The target is a hemerythrin domain-containing protein from Pseudomonadota.

Target sequence: MELSYNDCGCSAEAAHKNEEATPSAPRELIPFILDRYHAVHRRELPELARLANKVETVHAEHARCPRGLAQFLADLEAELETHMTKEEQVLFPLLLANGGGCAPLAIRRMRLEHEDHHKALGELVRLTNDFSPPEGACGGWRRLYAGCAKLKADLEAHIALENEVLFPAFE

Starting nanobody (VHH), numbered sequentially along the chain: DVQLQESGGGLVQAGGSLRLSCAASGSILDFYIVGWWRQAPGKEREFVARIIDGRFTKLADSVKGRFTISIDSAENTLALQMNRLKPEDTAVYYCFAENAREYWGQGTQVTVSS

The two are predicted to dock like this:
Amino acid sequence: MELSYNDCGCSAEAAHKNEEATPSAPRELIPFILDRYHAVHRRELPELARLANKVETVHAEHARCPRGLAQFLADLEAELETHMTKEEQVLFPLLLANGGGCAPLAIRRMRLEHEDHHKALGELVRLTNDFSPPEGACGGWRRLYAGCAKLKADLEAHIALENEVLFPAFE
Amino acid sequence: DVQLQESGGGLVQAGGSLRLSCAASGSILDFYIVGWWRQAPGKEREFVARIIDGRFTKLADSVKGRFTISIDSAENTLALQMNRLKPEDTAVYYCFAENAREYWGQGTQVTVSS
Repeated sequence: MELSYNDCGCSAEAAHKNEEATPSAPRELIPFILDRYHAVHRRELPELARLANKVETVHAEHARCPRGLAQFLADLEAELETHMTKEEQVLFPLLLANGGGCAPLAIRRMRLEHEDHHKALGELVRLTNDFSPPEGACGGWRRLYAGCAKLKADLEAHIALENEVLFPAFE
Repeated sequence: DVQLQESGGGLVQAGGSLRLSCAASGSILDFYIVGWWRQAPGKEREFVARIIDGRFTKLADSVKGRFTISIDSAENTLALQMNRLKPEDTAVYYCFAENAREYWGQGTQVTVSS
């Protein structure tokens, strides 16, 4: 499951930054991914986990209580943080310096982690009953499921941009 | 609930062109991913083209250089321009849109004769 990004000995510290040598797609796409997805995940996931914990506590005896959702979201947050840190500190600097080195190996490792994220999104759908709060659910419960639905859509688009648009030029 | 409706399919000779359109009942820009898939007889449904976040495009290798995908925000439609069509492009073409849920159109038949 866990791929060691550092096993290849790659480091972003000496990455060359030459605007004219860098493919224009990575120079536009990487900042977009960082702002639209990495920053958003970091902001939204902790709030979703907190809200899930509140909903599970307040509605612990409800038949439709999303038991395990808060722990799942906390685990996903930790996994995504590690994943995004690998991309930000090592992979993306390599791509901005026009690839090479360990970029193909690092990309393969990120693609494998993306498969795990897809599986996690399937569990999110199950835990929330396809993002369907029960009849009469309170506002917090409804906001939680709406936020989980947004997280799924965001993460799928995030993965699609990386897998389909960013990575292919460097493999 | 979101409805997707394709149009523009039909019969065309090899080398010809067709333009498919997909109308959405809601704003097409509210979907994070929109695109086209196709299914030939006896084959699995396969990816053709998509737009991510309204601006980043990806095309299948088999259609690169021949097909173009676009959004017309004024008409609220997703389009697939298909040029230099080949018999192997014969398939039912499906409009696809995704946010938290996946939405599919009913499909439109494209038949390319030699």

All structures and binding effects described here are predicted by computation and have not been measured experimentally.

## Design 1: Y32A and E98K

Put simply, Y32A in CDR1 and E98K in CDR3 together are predicted to make the binder stick to the target more tightly. The starting nanobody has no reliable placement on the target, whereas this design adopts a defined pose. Binder Ala32 rests against target Ala153, and binder Lys98 forms a salt bridge with target Glu156. The smaller side chain may allow a closer approach to the target helix, and the charge reversal may turn repulsion into attraction, but their contributions cannot be separated. Both substitutions are carried forward in the parent sequence, the best design so far.

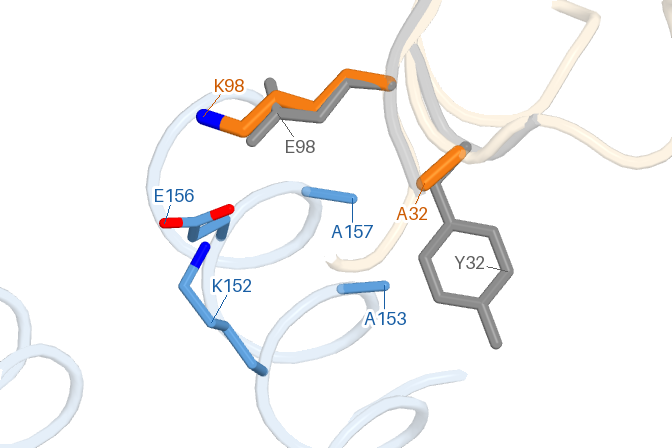
Y32A and E98K, with the old binder laid onto the new pose, showing old side chains in gray, new ones in orange and target Lys152, Ala153, Glu156 and Ala157 in blue. Here and below, any dashes link polar atoms that lie close in one sampled model; the text goes by what most predictions agree on, which may be fewer bonds.

## Design 2: R101G

R101G in CDR3 likely disfavors complex formation, and the predicted loss is large. In the parent sequence, Arg101 forms a salt bridge with the target loop residue Asp130 and a hydrogen bond to its backbone. Glycine has no side chain to supply either interaction and may also loosen CDR3, which could explain why the binder no longer docks reliably. Arg101 is retained.

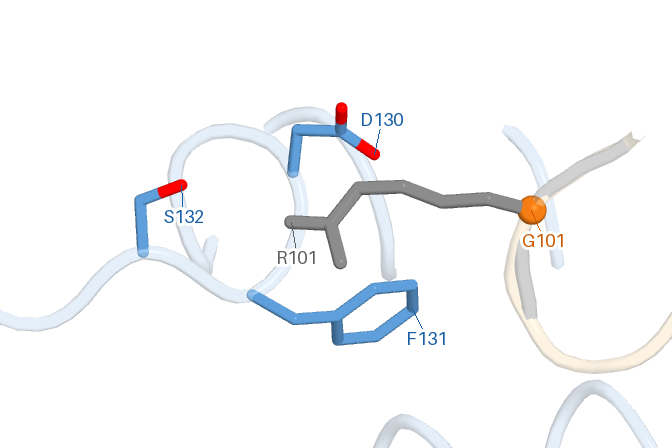
R101G beside target Asp130, Phe131 and Ser132.

## Design 3: I52D

I52D in CDR2 probably impairs binding, by a wide computed margin. Binder Ile52 lies against target Ala157, Ala160 and Leu161, a nonpolar patch of helix. With aspartate, no dependable pose emerges. A plausible reason is that burying a carboxylate here strips away its water without offering a polar partner. The parent sequence is unchanged.

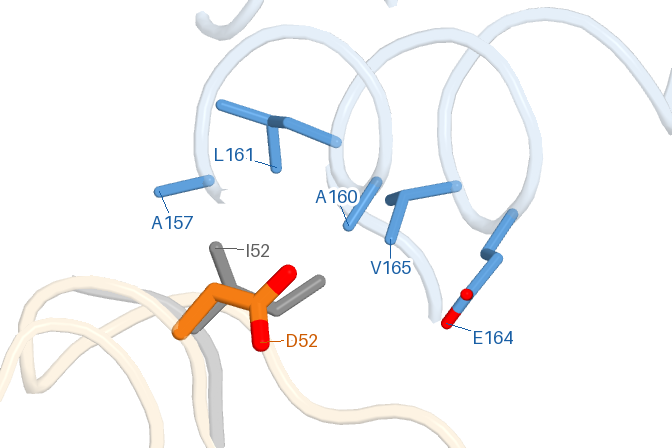
I52D laid onto the parent pose, near target Ala157, Ala160 and Leu161.

## Design 4: R50P

With R50P in CDR2, the binder is expected to stick to the target much as before. Binder Arg50 forms a salt bridge with target Glu164, while proline makes no persistent contact. The pose shifts, and two hydrogen bonds also disappear, from binder Asp53 to target Tyr37 and from binder Lys58 to the backbone of target Glu164. The contacts do not explain why these losses cost so little. The substitution is not adopted.

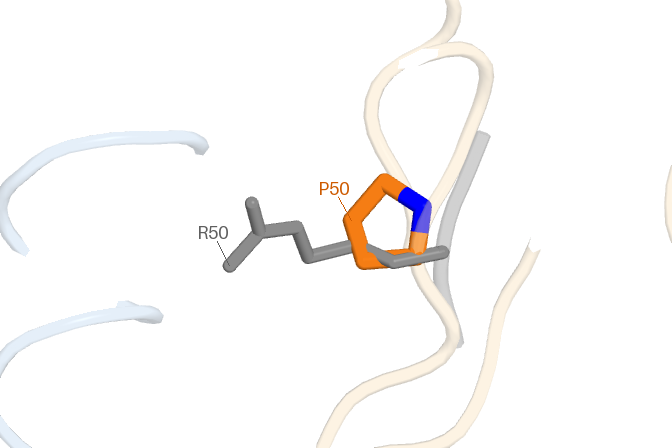
R50P with the old binder laid onto the new pose and no target residue close enough to draw.

## Design 5: A100D

A100D in CDR3 is predicted to strongly disfavor complex formation. Binder Ala100 nestles against target Phe131 and Ala149, and its backbone forms a hydrogen bond with target Lys152. The aspartate variant has no well-defined binding mode. Despite the nearby lysine, this site appears to suit a methyl group better than a larger, charged side chain. Ala100 stays.

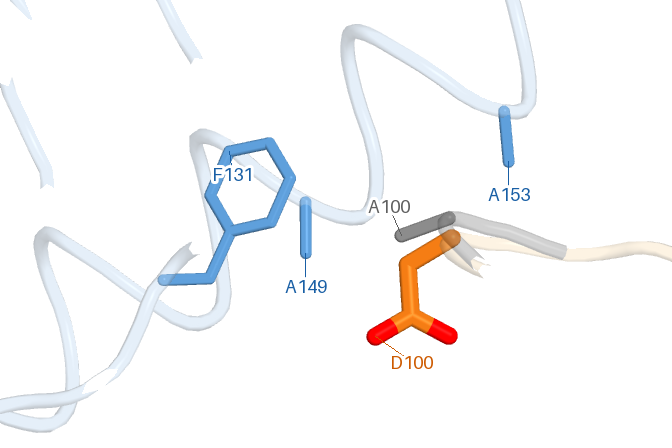
A100D beside target Phe131, Ala149 and Ala153.

## Design 6: I52V

I52V in CDR2 probably impairs binding, and the modelled effect is large. Valine keeps the nonpolar, branched character of isoleucine and is only one carbon smaller, yet the binder can no longer be placed with confidence. This suggests that covering target Ala157, Ala160 and Leu161 depends on reach as well as hydrophobicity. The parent sequence keeps Ile52.

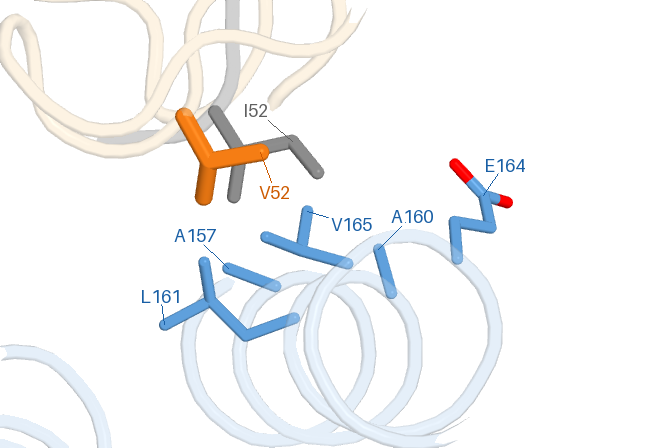
I52V near target Ala157, Ala160, Leu161, Glu164 and Val165.

## Design 7: R50I

Put simply, R50I in CDR2 makes the modelled binder hold the target more tightly. The salt bridge from binder Arg50 to target Glu164 is lost, isoleucine makes no lasting target contact, and the pose shifts. Together with R50P, this suggests that the salt bridge is dispensable. Direct contacts do not account for the gain, although isoleucine may support the neighboring binder structure better than arginine or proline does. R50I joins the parent sequence.

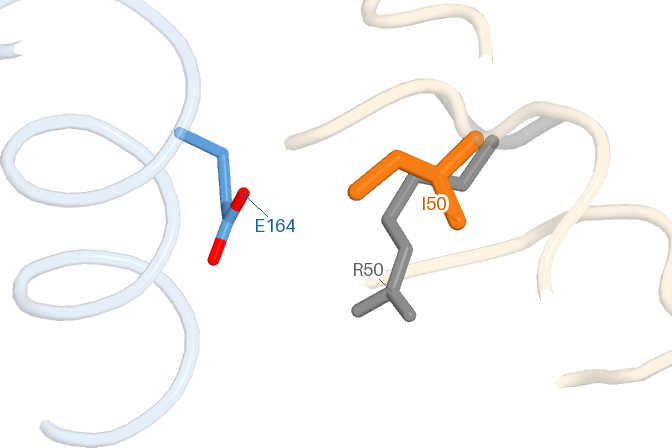
R50I shown with target Glu164.

## Design 8: F56W

F56W in CDR2 likely favors complex formation, according to the predictions. Binder Phe56 contacts target Leu29, Phe32 and Leu161, and tryptophan preserves these contacts while extending to target Glu28. Its larger ring system presumably covers more of this mostly nonpolar helical surface. Trp56 is carried forward.

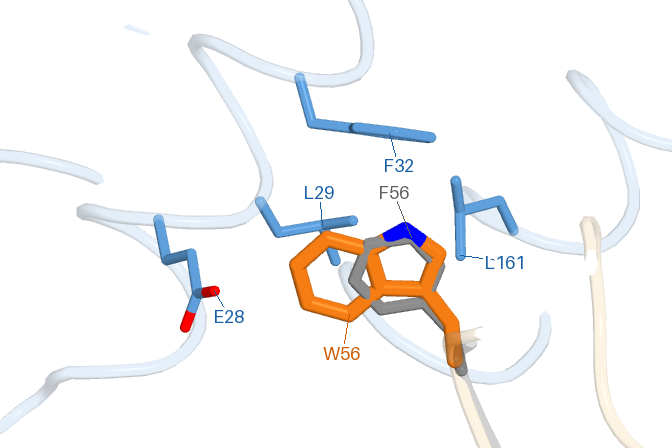
F56W among target Glu28, Leu29, Phe32 and Leu161.

## Design 9: W56M

W56M in CDR2 probably impairs binding, with a steep predicted decline. Binder Trp56 spans target Glu28, Leu29, Phe32 and Leu161, but the methionine variant finds no reliable pose. Methionine is hydrophobic too, though narrow and flexible. Since both phenylalanine and tryptophan support docking, the patch seems to prefer a broad aromatic face. Trp56 remains in the parent sequence.

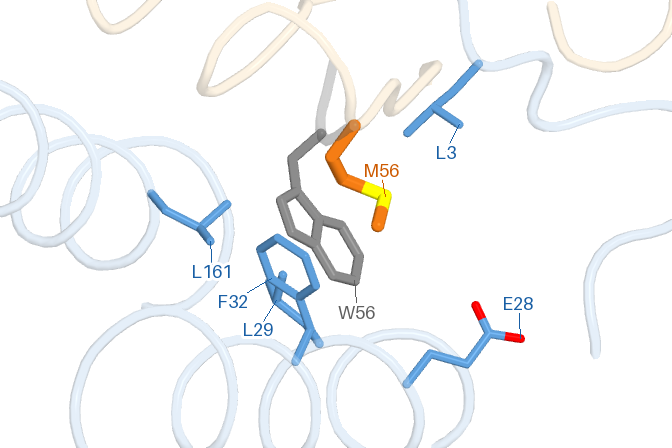
W56M near target Leu3, Glu28, Leu29, Phe32 and Leu161.

## Design 10: I52Y

With I52Y in CDR2, the binder is predicted to stick to the target far less tightly. The fit of binder Ile52 against target Ala157, Ala160 and Leu161 gives way to an uncertain placement. Tyrosine may be too bulky for this space. Alongside the aspartate and valine results, this points to a site that selects for size and shape as well as nonpolar character. The substitution is discarded.

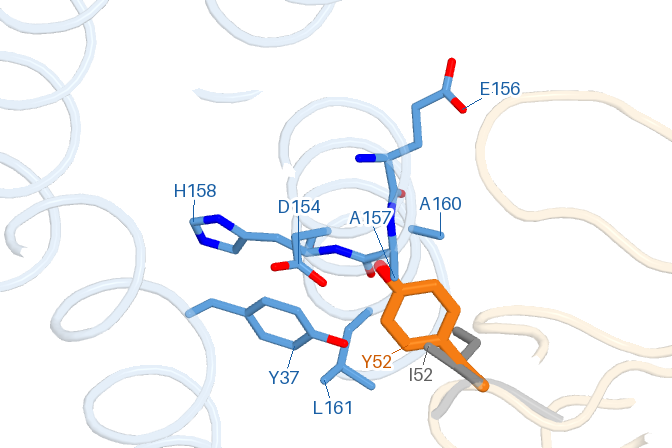
I52Y laid onto the parent pose, with surrounding target residues including Tyr37, Ala157, Ala160 and Leu161.

## Design 11: K98Y

K98Y in CDR3 likely disfavors complex formation, and the computed penalty is large. Binder Lys98 lies along target Glu156 and forms a salt bridge with it, whereas tyrosine yields no convincing complex. A neutral ring cannot replace that charge pair, so the result is consistent with a need for a flexible, positive side chain here. Lys98 is retained.

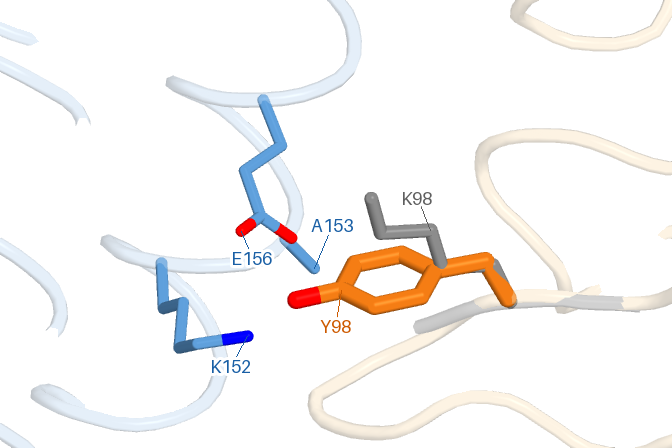
K98Y laid onto the parent pose, beside target Lys152, Ala153 and Glu156.

## Design 12: R101H

R101H in CDR3 probably improves binding in the modelled complex. Binder Arg101 engages target Asp130 through a salt bridge and a hydrogen bond to its backbone. Histidine instead sits against Asp130 and hydrogen bonds with it. Elsewhere, the salt bridge between binder Arg55 and target Glu28 is lost. Given the glycine result, the target loop appears to need a hydrogen-bonding side chain opposite it, and a compact ring may fit well enough to make a salt bridge unnecessary. His101 enters the parent sequence.

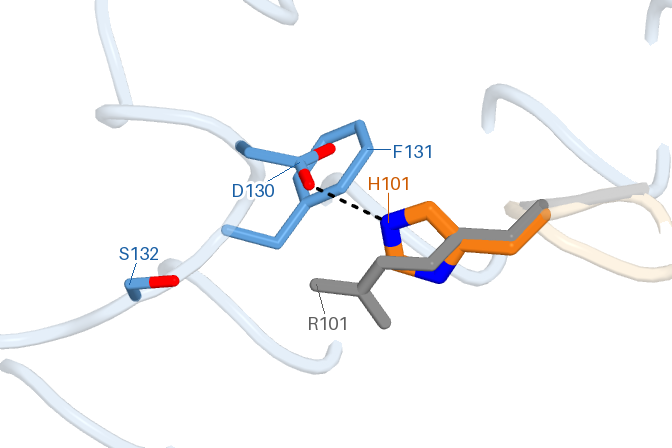
R101H beside target Asp130, Phe131 and Ser132.

## Design 13: K58L

Put simply, K58L in CDR2 is expected to make the binder stick much less tightly. Binder Lys58 rests on target Glu164 and donates a hydrogen bond to its backbone. With leucine, the pose becomes unreliable. The leucine side chain cannot donate that bond, and it may be a poor neighbor for an acidic residue. The parent sequence keeps Lys58.

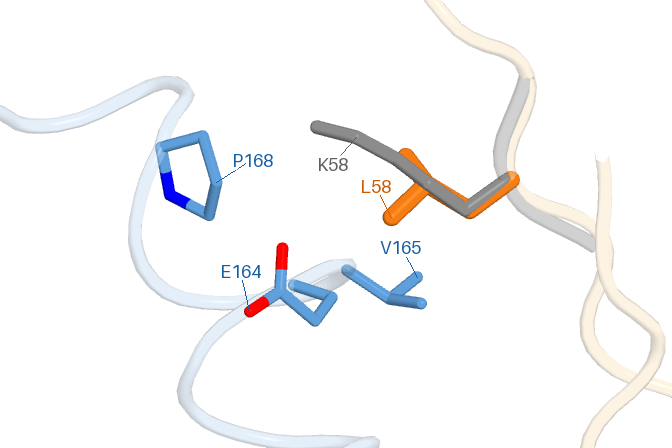
K58L laid onto the parent pose, near target Glu164, Val165 and Pro168.

## Design 14: D53E

D53E in CDR2 is predicted to leave complex formation essentially unaffected. Like aspartate, glutamate contacts target Phe32, forms a salt bridge with target Arg36 and hydrogen bonds with target Tyr37. The longer side chain adds packing against Tyr37 but brings its negative charge close to target Asp154. Binder Ala32 also loses contact with target Ala153, as does binder Ile52 with target Ala157. These gains and losses may roughly cancel, and Asp53 stays.

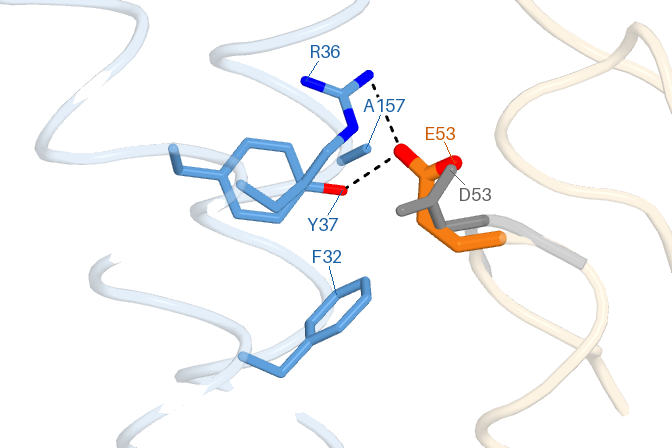
D53E among target Phe32, Arg36, Tyr37 and Ala157.

## Design 15: T57I and K58R

T57I and K58R, both in CDR2, probably impair binding when combined, and the predicted drop is large. Binder residue 57 only grazes target Val165, whether it is threonine or isoleucine. Binder Arg58, like lysine, lies against target Glu164 and hydrogen bonds to its backbone. The pose shifts, but these preserved contacts do not explain the loss, and neither substitution can be singled out. Neither is carried forward.

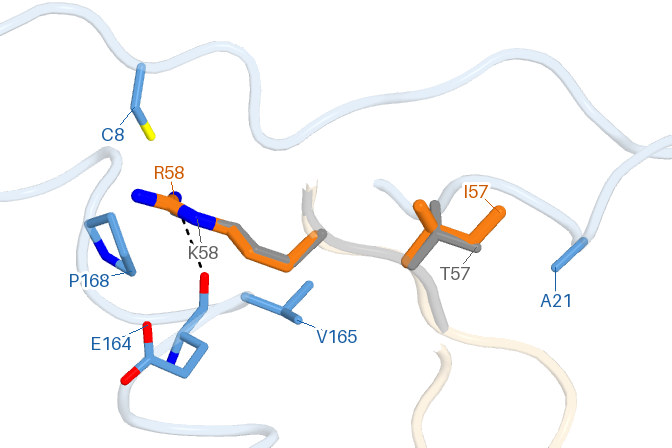
T57I and K58R, with the old binder laid onto the new pose, near target residues including Glu164, Val165 and Pro168.

## Design 16: N99H

With N99H in CDR3, the binder is computed to stick to the target less tightly. Binder Asn99 makes only glancing contact with target Ala153 and Glu156, while histidine settles against Ala153. The added packing does not explain the result, although the ring might disturb the fit of its binder neighbors Lys98 and Ala100. Asn99 is retained.

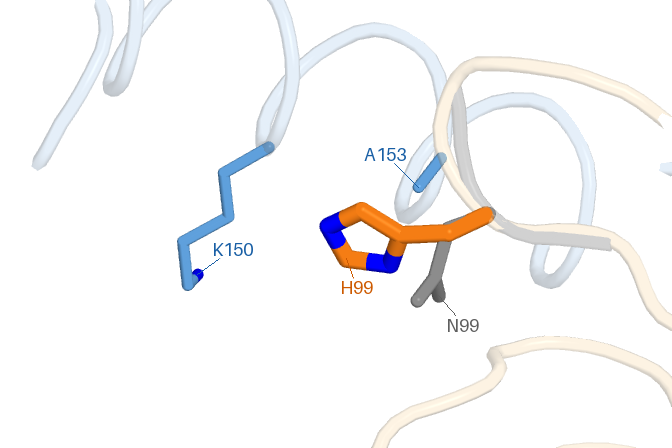
N99H beside target Lys150 and Ala153.

## Design 17: I52Y and K98I

I52Y in CDR2 and K98I in CDR3 together likely disfavor complex formation, by a wide predicted margin. They replace the isoleucine that covers target Ala157, Ala160 and Leu161 and the lysine that pairs with target Glu156, and no trustworthy pose results. I52Y alone already carries a large penalty, so the separate effect of K98I is unknown, except that it provides no rescue. The parent sequence stands.

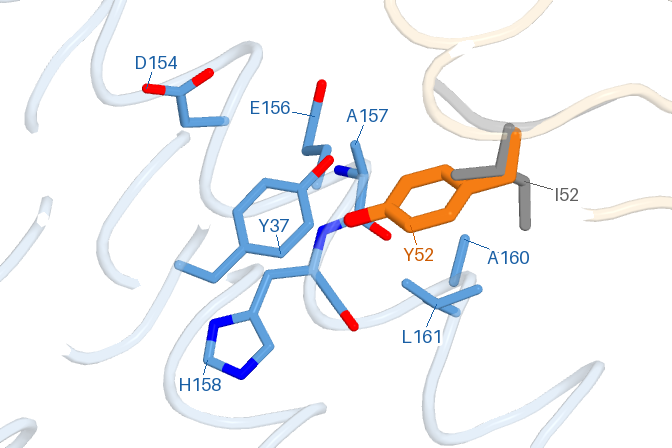
I52Y laid onto the parent pose, near target residues including Tyr37, Glu156, Ala157, Ala160 and Leu161.

## Final design and target preferences

The best design overall is design 12, which carries Y32A, R50I, F56W, E98K and R101H. Its predicted binding is far better than that of the starting nanobody, and its interface is modelled with confidence.

Final sequence: DVQLQESGGGLVQAGGSLRLSCAASGSILDFAIVGWWRQAPGKEREFVAIIIDGRWTKLADSVKGRFTISIDSAENTLALQMNRLKPEDTAVYYCFAKNAHEYWGQGTQVTVSS

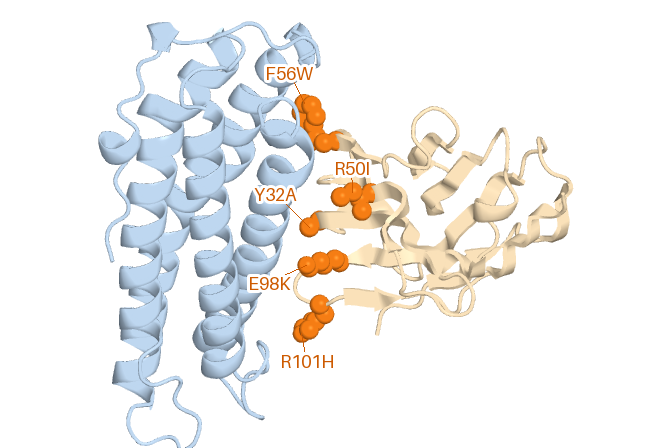
The whole final complex, with the target in pale blue, the binder in pale orange and side chains that differ from the start as orange spheres.

The predictions favor closely fitted nonpolar side chains on the target helices. Binder Ile52 covers target Ala157, Ala160 and Leu161, and none of the replacements tried is tolerated. Binder position 56 favors a large aromatic ring, with tryptophan the best tested, against target Glu28, Leu29, Phe32 and Leu161. Alanine suits binder position 100, beside target Phe131 and Ala149. Binder Ala32, Ile33 and Arg55 add packing on target Ala153, Ala157 and Phe32, respectively, though none is tested alone.

Around this core, the predictions favor matched polar partners: binder Lys98 for target Glu156, binder Lys58 for the backbone of target Glu164, and binder His101 for target Asp130. Either acidic residue serves at binder position 53, facing target Arg36 and Tyr37. A salt bridge is not always the best option, since isoleucine at binder position 50 and histidine at 101 each outperform an arginine that forms one.

The binder changes to avoid, on these predictions, are negative charge at 52 or 100, a smaller or bulkier residue at 52, loss of the aromatic ring at 56, uncharged replacements for the lysines at 58 and 98, histidine at 99, glycine at 101, and the combination of T57I with K58R.